# Mutating a nanobody against a Bacillota NUDIX hydrolase

The target is a NUDIX hydrolase from Bacillota: MEEKEIYKGAIFTLCQKEVEINHLKCQRDIIHHPGGVGILLIQNHKILLVSQFRHAINKTTLEIPAGKLEYGEDPEACGFRELNEETGFTCKKLKLILSFVSTPGFCDERIWIYQAIEPEKAKVHLPLDEDEDIEQVWLDLDAAYQMCMDGKIDDAKTVIAIQHAKLEEGTL

The starting nanobody, numbered sequentially rather than by an antibody scheme: QLQLVESGGGLVQAGGSLRLSCTASGSTDTMGWFRQGPGKEREFVAVIIDSIDLIYYVDSVKGRFTISRDNAKNTLYLQMNSLKSEDTAVYYCAASEDSSSLIDYWGKGTRVTVSS

Computed backbone of the complex, before any changes:
């Protein structure tokens, strides 16, 4: 398998890959991405979200706290770091809910979703990156679920986390 | 400590209208309405979050209910039109001082009864 690097950016690497399909050589555009981690945190029937502007879709979203993995970083370690950086919380344990590939047709990005168990305000709040502008929002879980069904919340990892939380309702 | 006082509940025939009010003793960012029907758990009705310019309704009341607020009076409103028997509940006002606060303050509720 031959893969040629076309562009290496800060976020991803674009490659072209020669593959064989039915004895024919074909080209495929492939994006390599280190992946990401999202955190489901629920207290008092409210889900912790962040509000931020997403330039790729030119709109403000509501999303679970999340961040990009560093290459070689353990997803669980990333989860603790991102939870603290984006919200100032820590927790006793991160429980893996699931992981998924977001756009396997051309990108190898995998996203892990963890649930924060026994969350609490951390003594130390790590700073956000200087190019991040986010606002924390506690939203009623039923409101958040309905917003997913209406398309008002349309970020994939966030929809998955809210759906999971509704299935587990009463246990968190 | 923030205090919330609801008013405007009452008895109304199906298809009718009521306007609920909730006066807060201080500044709020998030305010909302919840309700609890006979023998049911409390459920979300509507929320307004000023800091992120969000207004949202539970599906069963969309197009019939309108949430609004008057920040000069620290008052939240719920205009309820085209009332149905399933809207019968005690309606609670809830508020927080900012959107990043977990702590909610709650009113004591106002009863709405919709007769057929």
């Amino acid at each position: 398998m031959e893969e040629k690097e076309i562009y290496k950016g800060a976020i991803f690497t674009l490659c072209q890959k020669e593959v064989e399909i039915n004895h024919l050589k074909c080209q495929r555009d492939i994006i390599h991405h280190p992946g990401g981690v999202g955190i489901l945190l629920i207290q008092n029937h409210k889900i912790l979200l962040v509000s931020q502007f997403r330039h790729a879709i030119n709109k403000t979203t509501l999303e679970i706290p999340a961040g990009k993995l560093e290459y070689g970083e353990d997803p669980e370690a990333c989860g603790f770091r991102e939870l603290n950086e984006e919200t100032g919380f820590t927790c006793k344990k991160l429980k893996l809910i699931l992981s998924f590939v977001s756009t396997p047709g051309f990108c190898d990005e995998r996203i892990w979703i963890y649930q924060a168990i026994e969350p609490e305000k951390a003594k130390v709040h790590l700073p956000l990156d200087e190019d991040e502008d986010i606002e924390q929002v506690w939203l009623d879980l039923d409101a958040a679920y309905q917003m997913c069904m209406d398309g008002k919340i349309d970020d994939a990892k966030t929809v998955i986390a809210i759906q999971h939380a509704k299935l587990e309702e009463g246990t968190l | 400590q923030l205090q919330l006082v609801e008013s405007g509940g009452g008895l109304v025939q199906a298809g009718g209208s009521l306007r609920l009010s909730c006066t807060a003793s201080g500044s709020t960012d998030t305010m909302g309405w919840f309700r609890q029907g006979p023998g049911k758990e409390r459920e979300f009705v509507a929320v307004i979050i000023d800091s992120i310019d969000l207004i949202y309704y539970v599906d069963s009341v969309k197009g019939r209910f309108t949430i609004s607020r008057d920040n000069a009076k620290n008052t939240l409103y719920l205009q309820m039109n085209s009332l149905k028997s399933e809207d019968t509940a005690v309606y609670y006002c809830a508020a927080s001082e900012d959107s990043s606060s977990l702590i909610d303050y709650w009113g004591k509720g106002t009863r709405v009864t919709v007769s057929s």

All structures and binding effects here are computed, and would need confirming by experiment.

## CDR3 and the strand around target Trp138

Round 1 mutates binder isoleucine 49 to tryptophan and serine 99 to lysine. Ile49, in CDR2, grazes target Val137. Ser99, in CDR3, hydrogen-bonds to target Glu135 and the Gln136 backbone, and pairs main chain to main chain with Trp138. Carrying both mutations, the binder is predicted to bind far worse than the starting sequence. No reliable pose emerges. Lysine may be too long to sit against this strand, though the tryptophan could also be responsible.

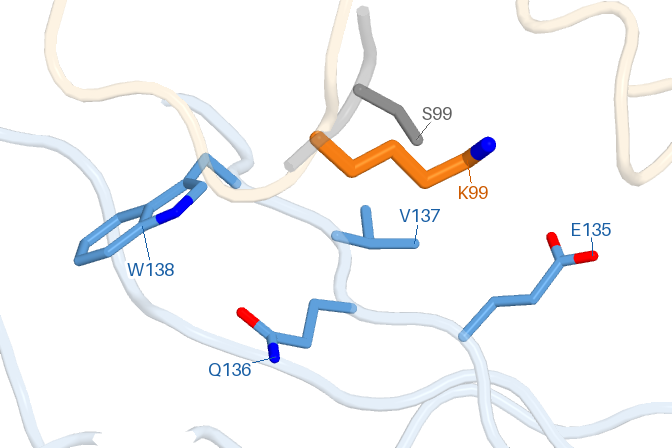
Serine 99 to lysine beside target Glu135 to Trp138, with the old side chain gray, the new one orange and target residues blue. Dashes in these pictures mark polar contacts in a single prediction; the description keeps to bonds found in a majority of the models.

Round 2 takes the same serine 99 to arginine, and serine 101, which brushes target Lys46 and Trp138, to valine. The calculations predict much weaker binding. Again the complex is undefined, hinting that a long cation fits poorly at 99 despite the target's nearby Glu135.

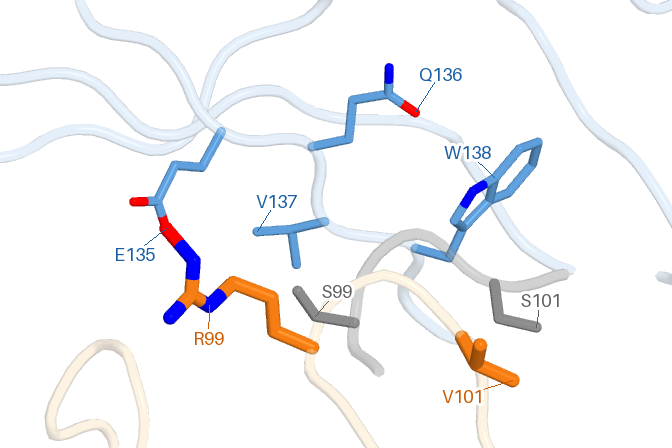
Serine 99 to arginine and serine 101 to valine, with target Glu135 to Trp138.

Round 3 changes the lightly engaged serine 101 to glutamate, and leucine 102, which rests on target Gln43 and Trp138, to proline. This is probably a better binder, by prediction, and becomes the parent sequence. Glu101 forms a salt bridge with target Lys121, while Pro102 keeps the leucine's partners. The charge pair, a stiffer loop, or both could account for the gain.

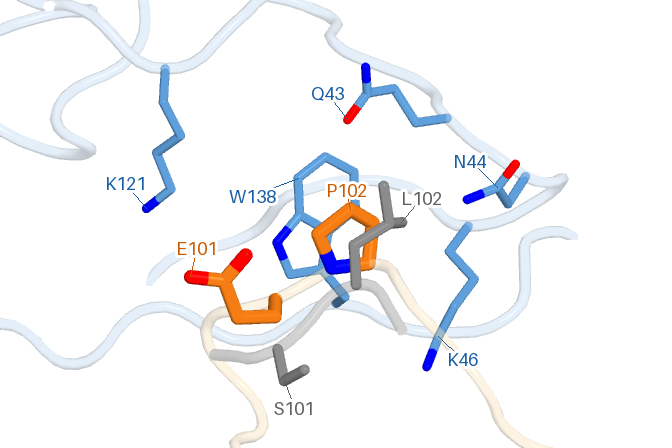
Serine 101 to glutamate and leucine 102 to proline, near target Gln43, Lys121 and Trp138.

## The target helix and the surrounding binder loops

Round 4 mutates tyrosine 56 to isoleucine and serine 99 to proline. Tyr56 lies against target Gln146, Met147, Asp150 and Lys152, hydrogen-bonding to Asp150 and the Gln146 backbone; Ser99 holds the target backbone at Gln136 and Trp138. Against the parent sequence, which stays, predicted binding is about equal. Ile56 keeps only the packing on Gln146 and Met147, and Pro99 only the Trp138 bond. New contacts elsewhere, including binder Phe44 with target Asp142, may compensate.

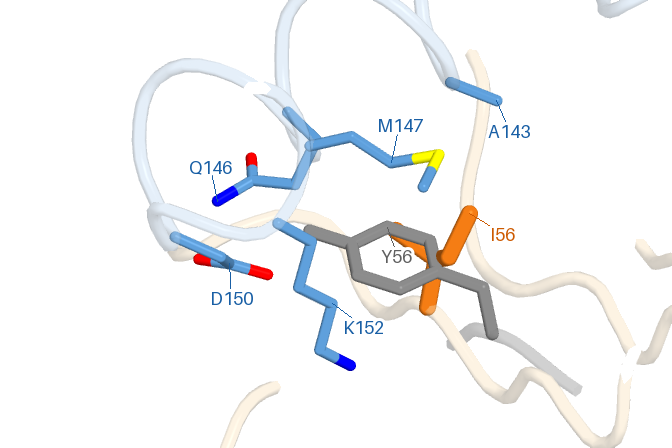
Tyrosine 56 to isoleucine, facing target Gln146, Met147, Asp150 and Lys152.

Round 5 again changes the helix-bound tyrosine 56 to isoleucine, now with aspartate 50, which has no stable target partner, to arginine. If these mutations were made, binding would be expected to suffer. Arg50 finds no partner either, and Ile56 touches target Leu139, Gln146 and Met147 without hydrogen bonds. Their loss may matter, but the same isoleucine was tolerated alongside Pro99, so the accompanying mutation evidently counts.

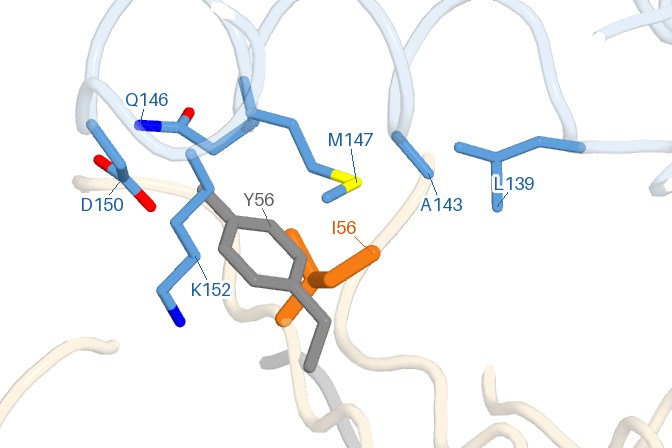
Tyrosine 56 to isoleucine, with target Leu139, Gln146, Met147 and Asp150.

Round 6 returns glutamate 101, the partner of target Lys121, to serine and changes proline 102, on target Gln43 and Trp138, to isoleucine. With this pair, the binder is predicted to bind far worse than the parent sequence. It cannot be placed with confidence. The starting design managed with Ser101 and Leu102, so the β-branched isoleucine may add to the cost of the missing salt bridge.

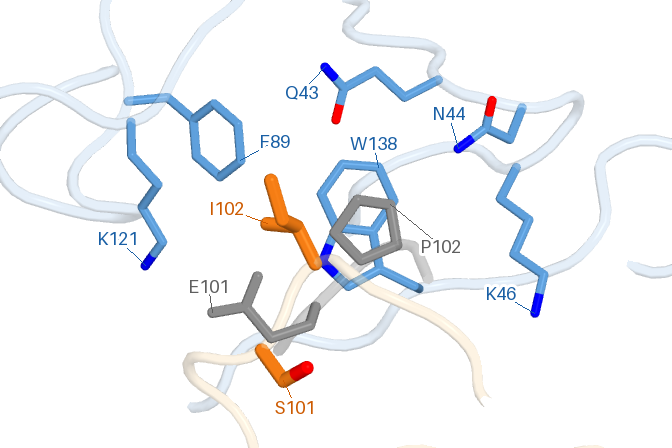
Glutamate 101 to serine and proline 102 to isoleucine, near target Gln43, Lys121 and Trp138.

Round 7 mutates aspartate 29, a CDR1 residue without lasting target contact, to serine. The computation predicts stronger binding, and this becomes the parent sequence. Ser29 makes no steady contact either. Elsewhere, binder Tyr56 and Tyr57 gain hydrogen bonds to target Gln146, while binder Ser99 loses its bonds to the strand's backbone. Any effect seems indirect, and the contacts do not really explain it.

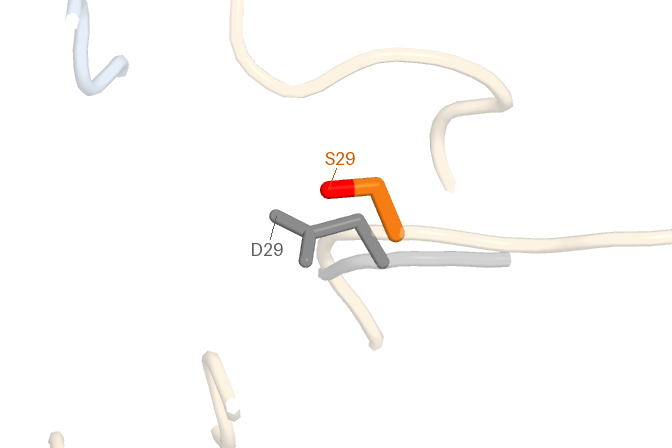
Aspartate 29 to serine, with no target residue near enough to draw.

Round 8 changes isoleucine 52, resting on target Val137, to tyrosine, and tyrosine 56, hydrogen-bonded to target Gln146, Met147 and Asp150, to valine. The prediction marks this as probably a worse binder. Tyr52 spreads over target Ser51, Thr60 and Val137, but Val56 merely leans on Gln146 and Met147, and binder Ser51 loses its bond to target Glu135. The extra packing apparently fails to repay the lost polar contacts.

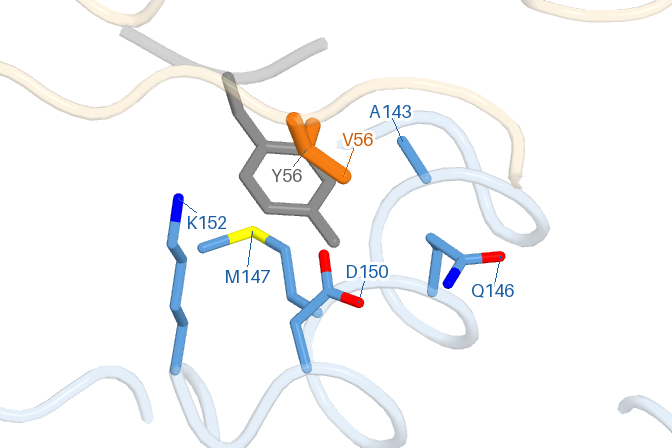
Tyrosine 56 to valine, opposite target Gln146, Met147 and Asp150.

## CDR2 and CDR3 on either side of the target strand

Round 9 mutates glutamate 101 to phenylalanine and proline 102 to tryptophan. In this parent sequence, the glutamate pairs with target Lys121 and the proline touches Lys46 and Trp138. By comparison, the variant is computed to bind far worse. No credible pose remains; the aromatics remove the charge and probably crowd the loop.

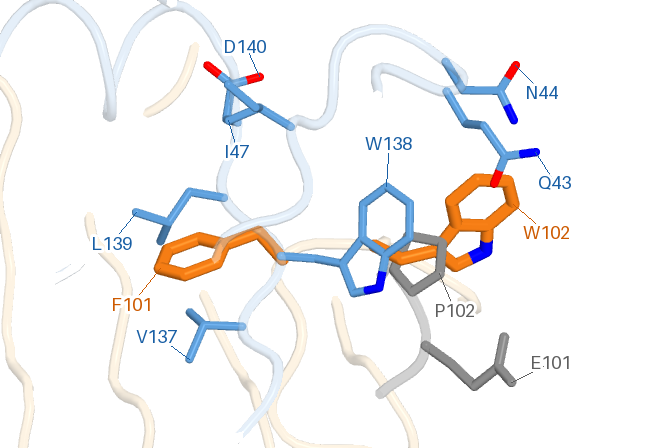
Glutamate 101 to phenylalanine and proline 102 to tryptophan, overlaid on the parent pose near target Gln43, Asn44 and Trp138.

Round 10 shortens leucine 54, which touches target Met147, to valine, and changes isoleucine 103, just within reach of target Lys46, to methionine. Were these mutations made, binding would be expected to fall sharply. Met103 gains a backbone hydrogen bond to Lys46, but Val54 loses contact, and binder Tyr56 loses its bond to the Met147 backbone. Valine is plausibly too short, although it is not tested alone.

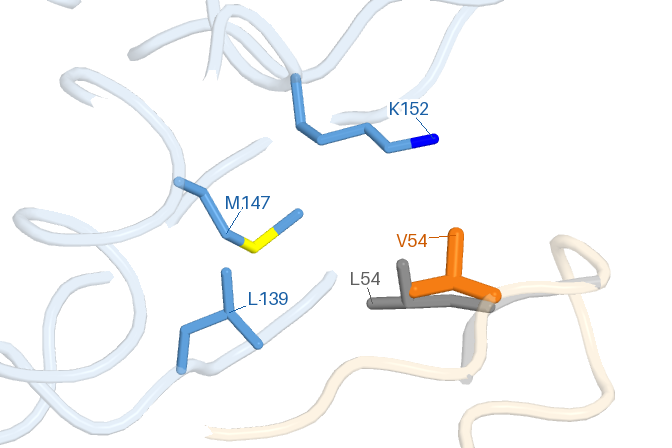
Leucine 54 to valine, with target Leu139, Met147 and Lys152.

Round 11 changes serine 99, now bonded only to target Glu135, to threonine, and isoleucine 103, skimming target Lys46, to glutamate. Carrying these, the binder is predicted to bind better, and it becomes the parent sequence. Thr99 keeps Glu135, recovers the bonds to the Gln136 and Trp138 backbone, and packs against Val137. Glu103 hydrogen-bonds to target Asn44, and binder Asp104 forms a salt bridge with Lys46. Threonine's added methyl may seat the loop while preserving the hydroxyl, but either mutation could drive the gain.

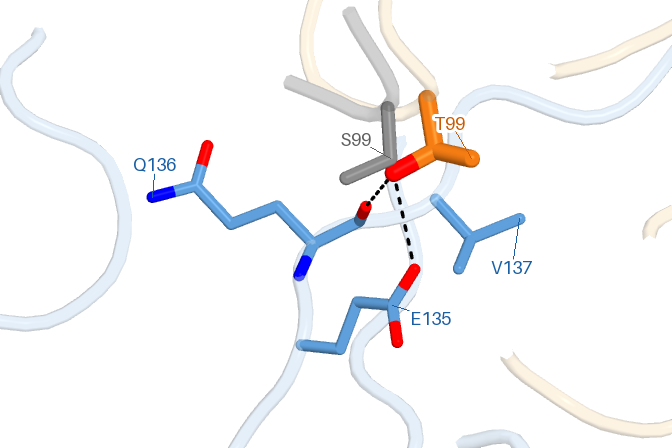
Serine 99 to threonine, against target Glu135, Gln136 and Val137.

Round 12 mutates isoleucine 52, nestled among target Ser51, Glu135 and Val137, to histidine, and leucine 54, on target Met147, to phenylalanine. The calculations predict greatly weakened binding. They yield no dependable complex, perhaps because flat rings fit poorly where aliphatic side chains sat.

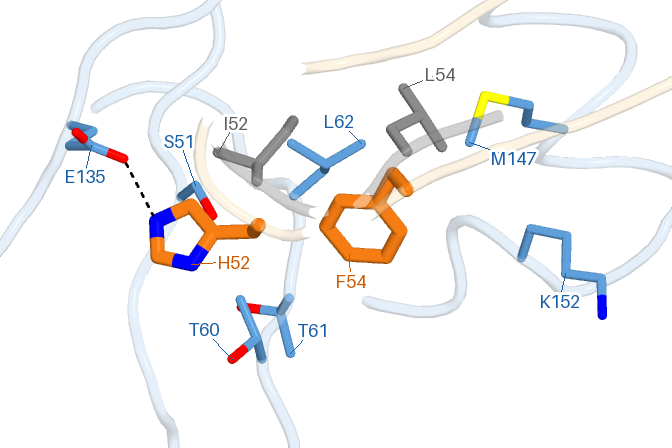
Isoleucine 52 to histidine and leucine 54 to phenylalanine, near target Ser51, Glu135 and Met147.

Round 13 reverts threonine 99, which grips target Glu135 through Trp138, to serine, and glutamate 101, paired with target Lys121, also to serine. The modelling makes this probably a much worse binder. It has no convincing pose. Losing both methyl and charge is a likely cause, but the starting design docked with both serines, so the surrounding sequence seems to matter.

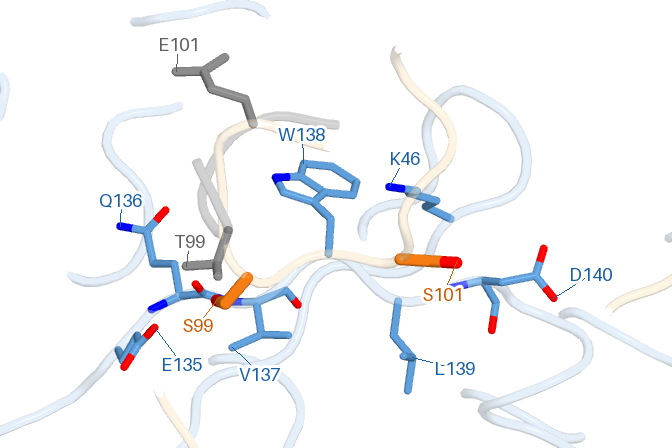
Threonine 99 and glutamate 101 each to serine, overlaid on the parent pose beside target Lys46 and Glu135 to Asp140.

Round 14 changes leucine 54, against target Met147, to tyrosine, and proline 102, against target Gln43 and Trp138, to isoleucine. Relative to the parent sequence, predicted binding is far worse. Without a trustworthy pose, the cause is open: an aromatic at 54 and isoleucine at 102 have each appeared in an earlier unfavorable pair.

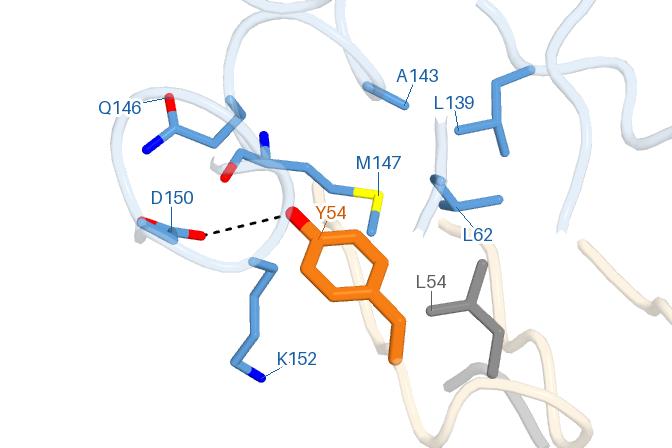
Leucine 54 to tyrosine, near target Leu62, Leu139 and Met147.

Round 15 mutates isoleucine 49, at the edge of target Val137, to glutamine, and isoleucine 52, on target Ser51, Glu135 and Val137, to proline. If both were made, binding would be expected to be badly compromised. The binder's placement becomes uncertain; proline may distort CDR2 while removing nonpolar surface.

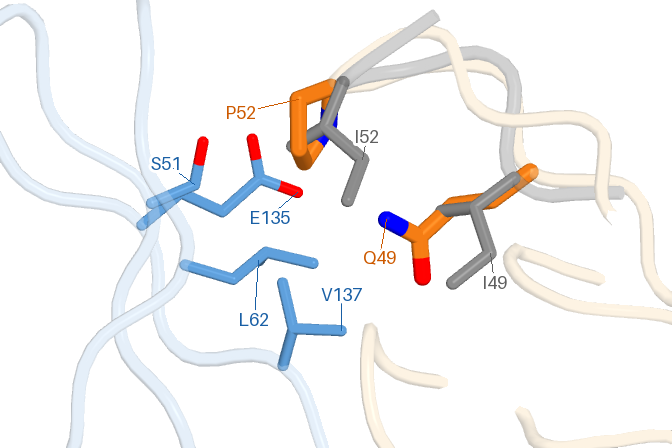
Isoleucine 49 to glutamine and isoleucine 52 to proline, overlaid on the parent pose by target Ser51, Glu135 and Val137.

Round 16 takes that same isoleucine 52 to threonine, and serine 100 to arginine. Ser100 touches target Gln136, and its backbone hydrogen-bonds to Trp138. So mutated, the binder is predicted to bind far worse than the parent sequence. No clear binding mode survives. Threonine may cover its patch less well, or arginine may be too large beside the strand.

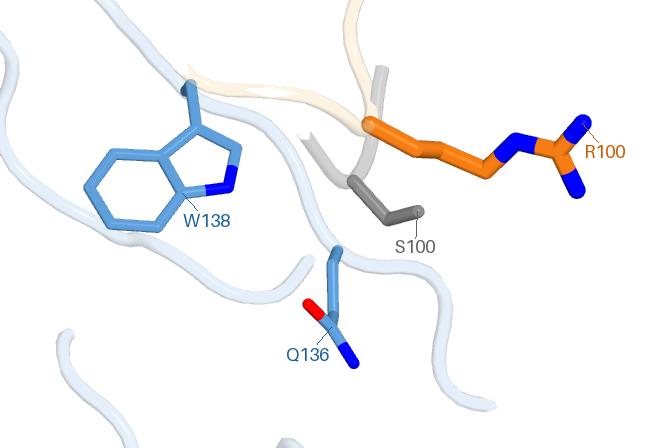
Serine 100 to arginine, beside target Gln136 and Trp138.

Round 17 changes glutamate 101, bridged to target Lys121, to tryptophan, and proline 102, seated on target Gln43 and Trp138, to phenylalanine. The computation predicts a large loss of binding. As in round 9, the pose is unresolved, suggesting that paired aromatics suit this loop in neither order.

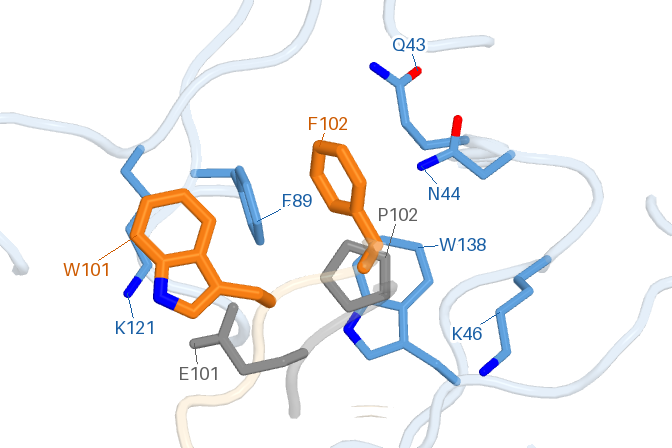
Glutamate 101 to tryptophan and proline 102 to phenylalanine, near target Gln43, Lys121 and Trp138.

Round 18 mutates tyrosine 56, bonded along the target helix at Gln146, Met147 and Asp150, to glutamine, and proline 102, on target Gln43 and Trp138, to asparagine. The prediction points to a far poorer binder. Gln56 hydrogen-bonds to target Asp150 and Lys152, and Asn102 to Gln43, but the tyrosine's bonds to the helix backbone disappear, as does binder Glu101's salt bridge. Flexible amides may position the interface less well than the rings they replace.

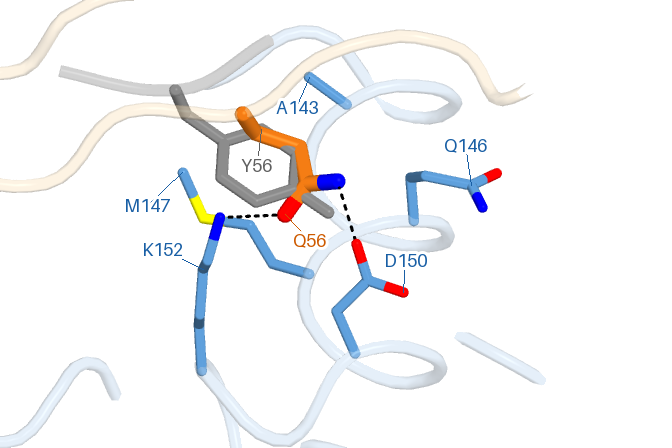
Tyrosine 56 to glutamine, facing target Gln146, Met147, Asp150 and Lys152.

## The whole interface

The best design comes from round 11 and is predicted to bind far better than the start, with a confidently modelled interface. It carries aspartate 29 to serine, serine 99 to threonine, serine 101 to glutamate, leucine 102 to proline and isoleucine 103 to glutamate.

Its sequence is: QLQLVESGGGLVQAGGSLRLSCTASGSTSTMGWFRQGPGKEREFVAVIIDSIDLIYYVDSVKGRFTISRDNAKNTLYLQMNSLKSEDTAVYYCAASEDTSEPEDYWGKGTRVTVSS

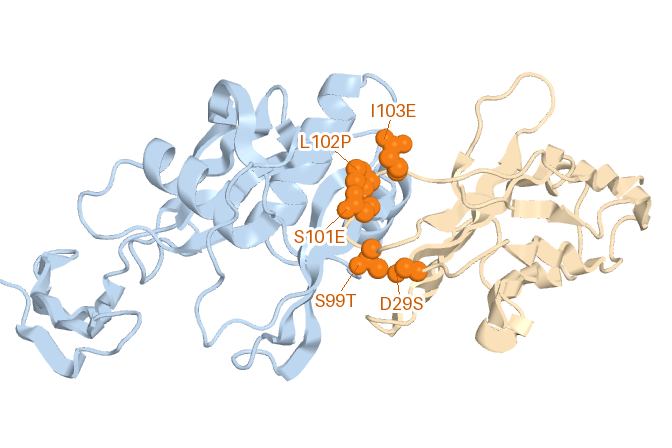
The final complex, with the target pale blue, the binder pale orange and side chains that differ from the start as orange spheres.

The predictions favor a compact CDR3 laid along the target strand from Glu135 to Trp138: threonine at 99 for hydrogen bonding and packing, a small serine at 100, and proline at 102 against target Trp138. Acidic side chains line its edge, with binder Glu101, Glu103 and Asp104 meeting target Lys121, Asn44 and Lys46, respectively.

Around CDR2, they favor aliphatic side chains with enough reach, binder Ile52 on target Val137 and binder Leu54 on target Met147, and a tyrosine at 56 that both packs and hydrogen-bonds along the helix. Isoleucine there breaks even only alongside Pro99. Away from the interface, serine is preferred to aspartate at 29, for reasons that remain unclear.

They argue against long cations at 99 or 100, aromatics at 52, 54, 101 or 102, shorter side chains at 52 or 54, and giving up the charge at 101. Except at position 29, these preferences are inferred from paired mutations, so each residue's own share remains uncertain.